# Reshaping a nanobody against a Myxococcus AMIN domain protein

The target is an AMIN domain-containing protein from Myxococcus, possibly just one domain of it: MEPSRQGGASSDVTVSSRRKTLTLVGFQPQASASRVFVRTNEPVSYSVSEQGRVVVLELENTRVDSSNNTLPLDTSFFASPVLRVDPSASGRDVRITIQLRQATPFQARQEGNVISLDFQRTGR

The starting nanobody, numbered sequentially like the target: QVQLVETGGGLVQAGGSLRLSCVASGGTSSIKVTGWFRQAPGKERDFVAGIILSSGDTYYQDSVKGRFTISRDNAKNTVYLQMNSLKPEDTAVYYCKAGSGGISYYDKELSVWGRGTLVTVSS

All structures and binding effects here are computed rather than measured, so they may be mistaken.

## 1. A98W + Y105N + K108L

In the binder's CDR3, A98 grazes target F77, Y105 rests on target L24, and K108 lies against target L71. Against the starting design, this mutant likely loses on binding by a wide margin. No reliable complex emerges. Crowding by tryptophan or the loss of the other side chains could be responsible.

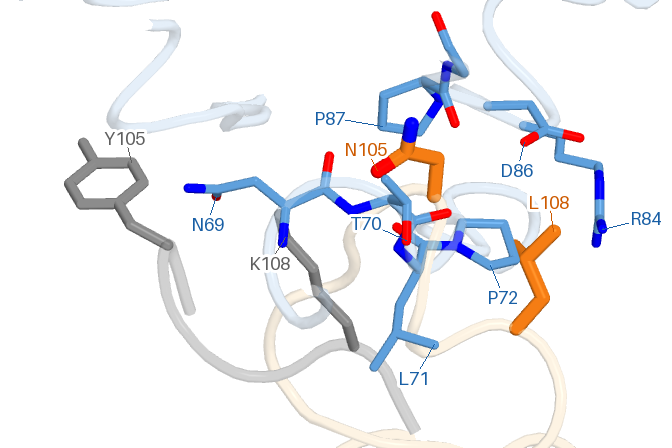
Y105N and K108L overlaid near target L71 and P72, with old side chains in gray, new ones in orange and target residues in blue. Dashes in these pictures mark polar contacts in a single prediction; the discussion ignores those that don't recur across predictions.

## 2. D57K + I103Q + E109V

D57 in CDR2 and E109 in CDR3 have no steady partners, while I103 in CDR3 sits on target F78. Modeling suggests that the binder gains affinity, and this becomes the working design.

Q103 keeps F78 and adds target P29, while V109 settles against target L73 and D74. K57 remains out of contact, and binder D62 stops packing against target R124. Removing a negative charge near D74 may help, though no substitution is tested alone.

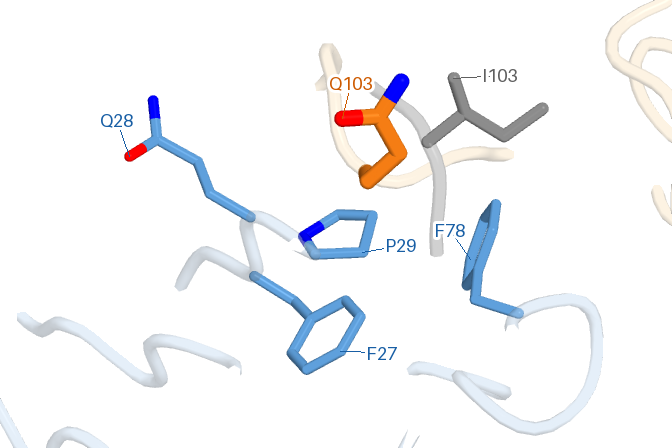
I103Q with target F27, Q28, P29 and F78.

## 3. G50N

G50 in CDR2 just brushes target F77. The verdict on G50N: a probable large impairment, with no convincing bound structure. Glycine has no side chain, and that empty space may be what lets the phenylalanine ring fit.

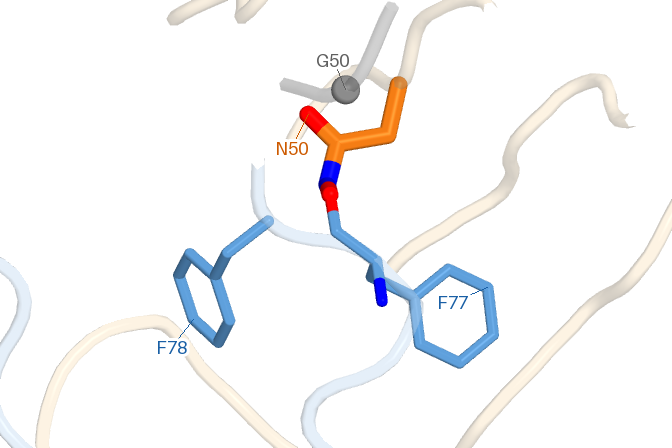
G50N beside target F77 and F78.

## 4. Y59M + Q103S + Y106V

Y59 in CDR2 and Q103 both lean on target P29 and F78, while Y106 in CDR3 now only skims target N68. Against the working design, the mutant likely loses heavily.

M59 keeps F78 but gives up P29. S103 only grazes target F27 and F78, and V106 only grazes target V25 and L73. Thinner packing around P29 and F78 is a plausible cause.

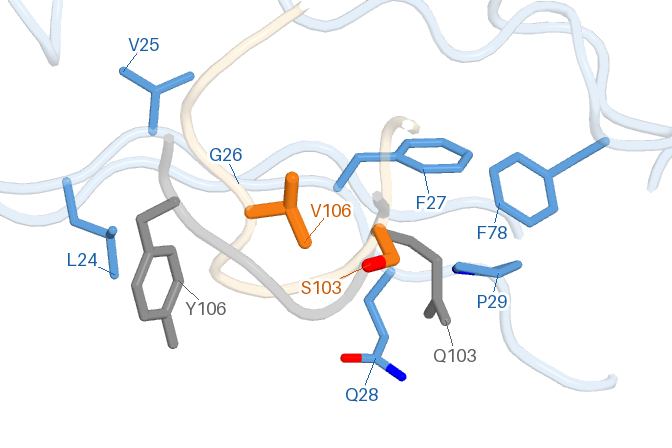
Q103S and Y106V near target V25, F27, P29 and F78.

## 5. S111Y

S111 in CDR3 hydrogen-bonds to target D74. Modeling suggests that the binder loses affinity upon S111Y. The tyrosine makes only glancing contact with D74, and the bond is gone. Its hydroxyl sits much farther from the backbone than serine's, presumably too far out to do the same job.

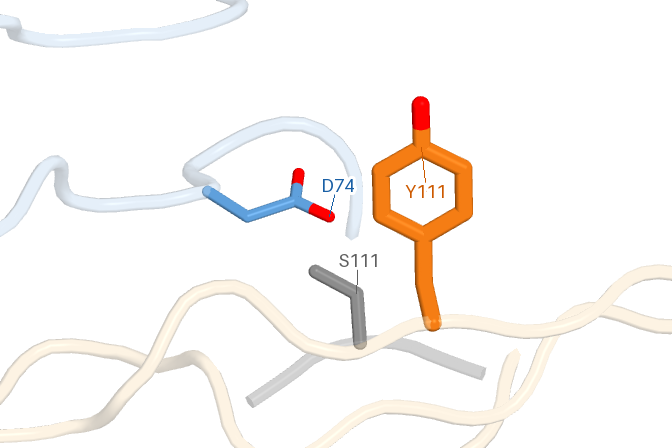
S111Y beside target D74.

## 6. K97A

K97 in CDR3 forms a salt bridge with target D74, hydrogen-bonds to target S76 and lies against target F77. K97A is a probable severe impairment, and no dependable complex is found. Alanine lacks both the charged tip that serves D74 and S76 and the long hydrocarbon stem that can cushion F77.

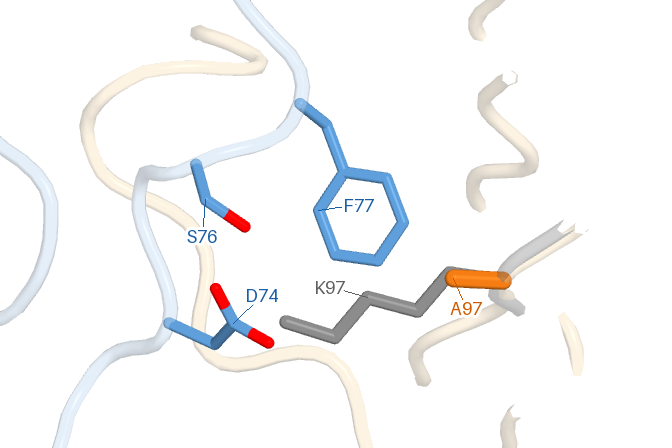
K97A overlaid at target D74, S76 and F77.

## 7. I52F + Y59K + K97Y

I52 in CDR2 lightly touches target F78, Y59 rests on target P29 and F78, and K97 engages target D74, S76 and F77. This mutant likely falls far behind the working design. The model cannot place it with confidence. Losing K97 could be enough, given K97A, so little can be said about the CDR2 substitutions.

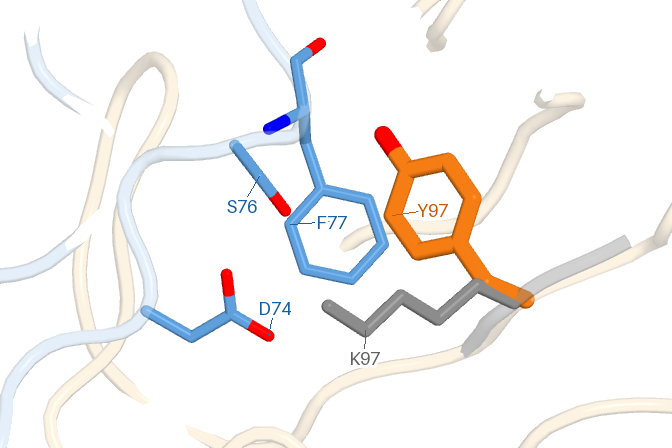
K97Y overlaid at target D74, S76 and F77.

## 8. K97L

Leucine, a purely hydrophobic residue, replaces the lysine that meets target D74, S76 and F77. Modeling suggests a steep loss of affinity, with no settled binding arrangement. Leucine could in principle pack on F77, but it offers nothing to the aspartate or serine.

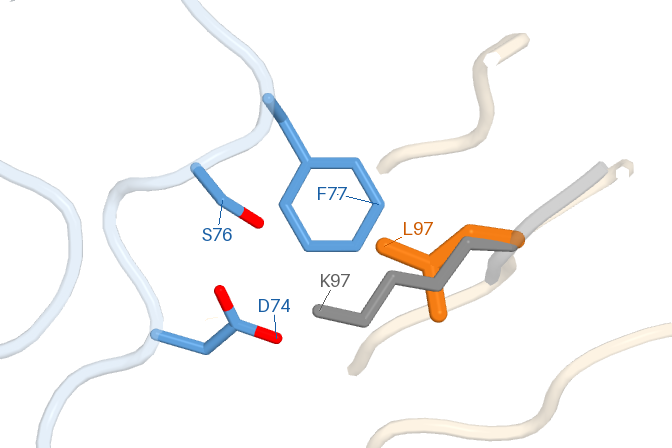
K97L overlaid at target D74, S76 and F77.

## 9. K97W

Here tryptophan takes lysine's place against target D74, S76 and F77. The outcome is a probable large impairment, again without a credible complex. Small, aliphatic and aromatic replacements have all fared badly, which suggests that the positive charge and its reach matter more than bulk.

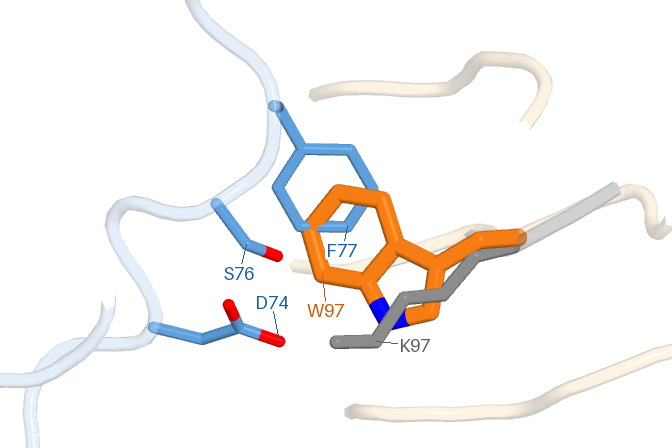
K97W overlaid at target D74, S76 and F77.

## 10. Y106A

Y106 has only a light contact with target N68. Against the working design, Y106A likely ties on binding, and it is not carried forward. A106 has no steady partner, so the tyrosine ring seems to contribute little in this arrangement.

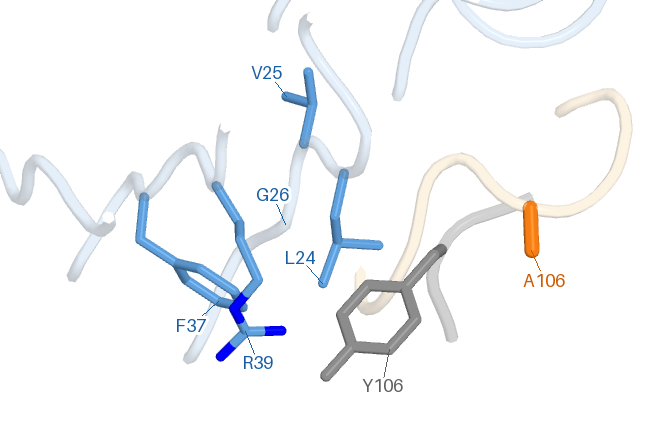
Y106A near target L24, V25 and G26.

## 11. V33I + G35Y + Y59A

In CDR1, V33 presses on target F77 and G35 grazes it, while Y59 in CDR2 covers target P29 and F78. Modeling suggests that the binder loses much of its affinity. No trustworthy complex forms. The mutant adds bulk around F77 and removes a ring from beside F78, and either could hurt.

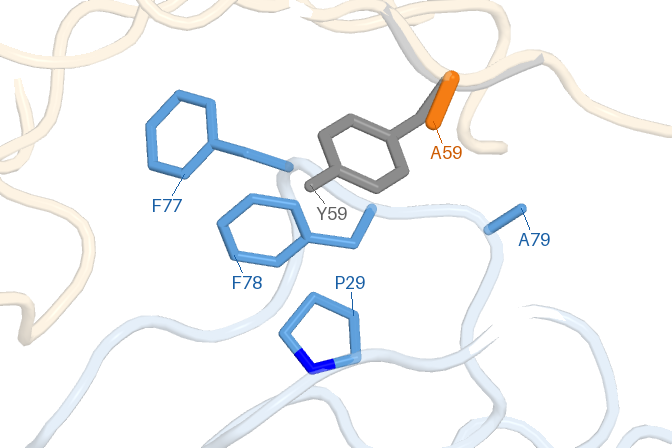
Y59A overlaid near target P29, F77, F78 and A79.

## 12. G35L

This time G35, at the edge of target F77, changes alone. G35L is a probable major impairment, leaving the binder's placement uncertain. Leucine ordinarily suits a phenylalanine neighbor, but here it probably fills space that the ring needs, echoing G50N.

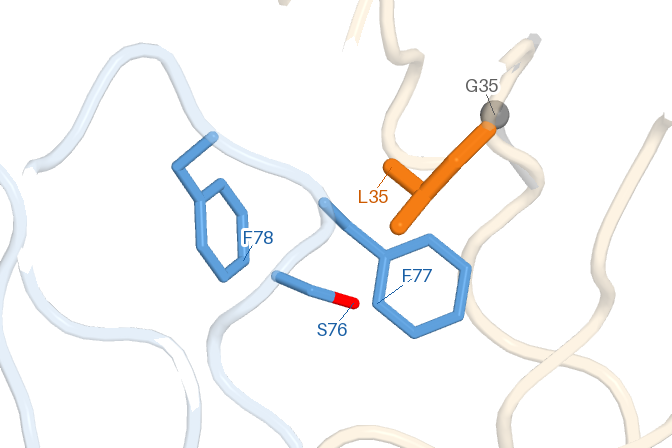
G35L overlaid near target S76, F77 and F78.

## 13. G50Y + S104N + D107E

G50 brushes target F77, and in CDR3, S104 and D107 skim target F27 and L73, respectively. Against the working design, the mutant likely loses badly. It yields no reliable bound structure. Since the smaller asparagine was already harmful at position 50, tyrosine there is the leading suspect.

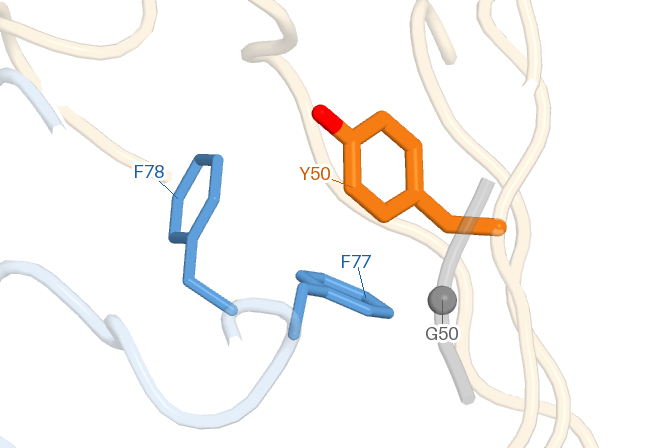
G50Y beside target F77 and F78.

## 14. Q103T + Y106G + V109E

Q103 lies on target P29 and F78, Y106 grazes target N68, and V109 rests against target L73 and D74. Modeling suggests that the binder roughly retains its affinity, and the working design stays as it is.

T103 keeps F78 and makes a backbone-to-backbone hydrogen bond with target F27, while G106 still skims N68. E109 packs on target P72 and forms a salt bridge with target R84, but also brings its negative charge close to D74. These gains and costs may cancel.

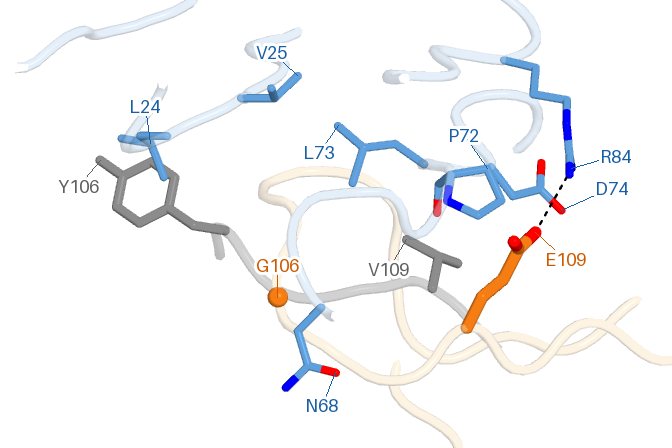
V109E and Y106G with target N68, P72, L73, D74 and R84.

## 15. T34I + G99S + V109N

T34 in CDR1 and G99 in CDR3 both brush target F77, and V109 sits against target L73 and D74. Together, the substitutions are a probable impairment.

I34 still only grazes F77, S99 packs against it, and N109 trades valine's contacts for a hydrogen bond to the backbone of target P72. That trade may be unfavorable, or S99 may crowd F77, but the contacts do not settle it.

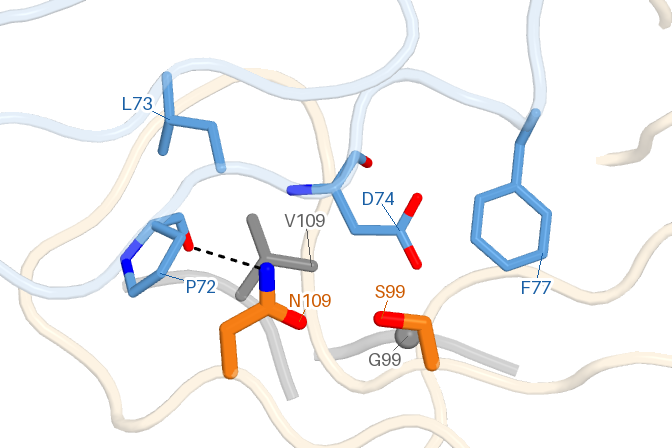
V109N and G99S with target P72, L73, D74 and F77.

## 16. Y106V + D107T + L110N

In CDR3, Y106 skims target N68, D107 skims target L73, and L110 has no steady partner. Against the working design, this mutant likely wins on binding, and it takes over that role.

The binder shifts on the target. V106 now packs against target D74, F77 and F78, T107 lightly touches the target stretch from L71 to D74, and N110 remains out of contact. Q103 lets go of P29, and V109 of L73.

Removing another acidic residue near D74 may favor the new fit. Y106V also appeared in mutant 4, where it made only faint contacts, so its effect seems to depend on its companions.

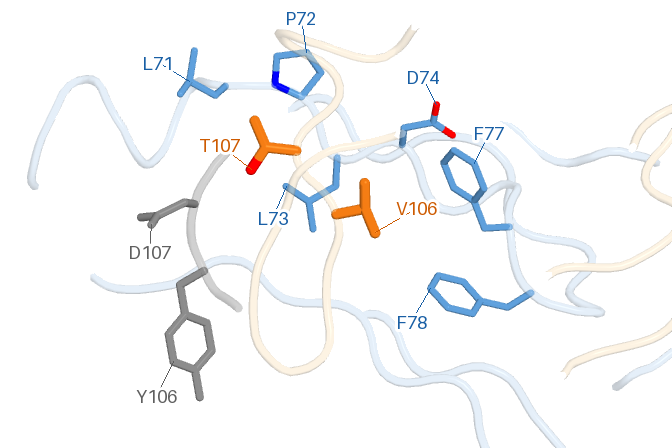
Y106V and D107T overlaid near target L71 to D74, F77 and F78.

## 17. K108P

K108 in CDR3 now makes only passing contact with target P72, L73 and D74. Modeling suggests that the binder gains affinity upon K108P, which joins the working design.

P108 packs on target D74 and F77 and forms a backbone-to-backbone hydrogen bond with D74. Binder V33 gains contact with target F78 and binder T107 with target L73, while binder F47 loses F78. Proline restricts the backbone and may hold the loop in a suitable shape. Having no amide hydrogen, it must accept that bond through its carbonyl.

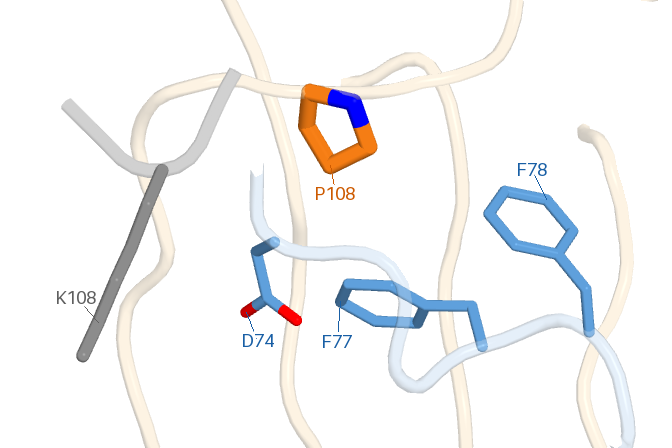
K108P overlaid at target D74, F77 and F78.

## 18. G35M + G50L + Y59K

G35 and G50 each graze target F77, and Y59 rests on target F78. This combination is a probable large impairment, with no convincing complex. Each glycine has already proved sensitive alone, so crowding of F77 is the likely cause, and the effect of Y59K cannot be separated out.

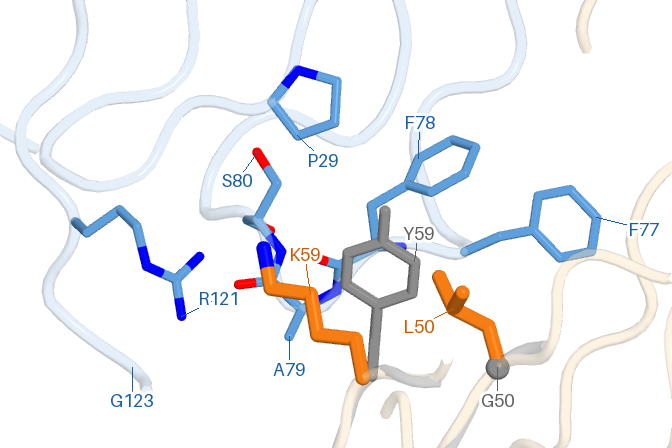
Y59K and G50L overlaid near target F77, F78 and A79.

## What this target wants

The best design overall is mutant 17, which carries D57K + I103Q + Y106V + D107T + K108P + E109V + L110N. It is predicted to bind far better than the starting nanobody, with a confidently modeled interface.

Its sequence: QVQLVETGGGLVQAGGSLRLSCVASGGTSSIKVTGWFRQAPGKERDFVAGIILSSGKTYYQDSVKGRFTISRDNAKNTVYLQMNSLKPEDTAVYYCKAGSGGQSYVTPVNSVWGRGTLVTVSS

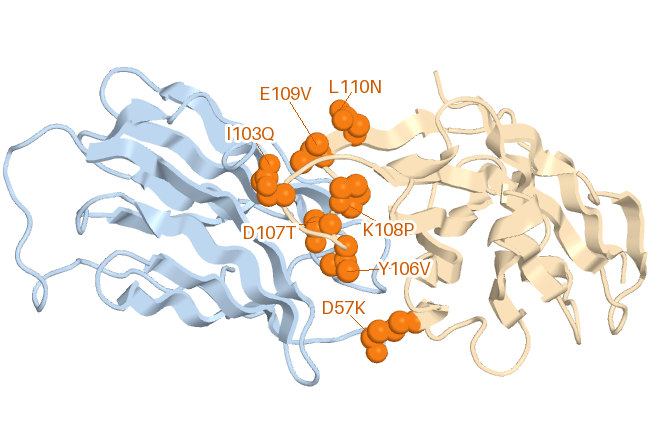
The final complex, with the target in pale blue, the binder in pale orange and side chains that differ from the start as orange spheres.

The predictions favor a binder built around the target loop from D74 to F78. On the polar side, they call for lysine at binder position 97, reaching D74 and S76, and a small hydrogen-bonding residue at 111, where serine also meets D74.

Target F77 and F78 want hydrophobic surroundings with room to fit. Binder V33 touches both rings, F47 lies against F77, and I52 and Y59 lie against F78. Glycines at binder positions 35 and 50 appear to supply the room.

CDR3 offers the most scope for change. Proline at 108 is the only substitution predicted to help on its own. The uncharged T107 and V109, each introduced as part of a group, end up on target F27 and L73 and on target L71, respectively. At the rim, the framework's E44 and D46 form salt bridges with target R53 and R101, and D62 hydrogen-bonds to the backbone of target R124, though none of these is tested by substitution.

The modeling argues against replacing K97 with an uncharged residue, adding side chains at 35 or 50, or putting a bulky ring at 111. Y59 is also worth keeping, with less certainty: every mutant that changes it is predicted to bind far worse, but none changes it alone.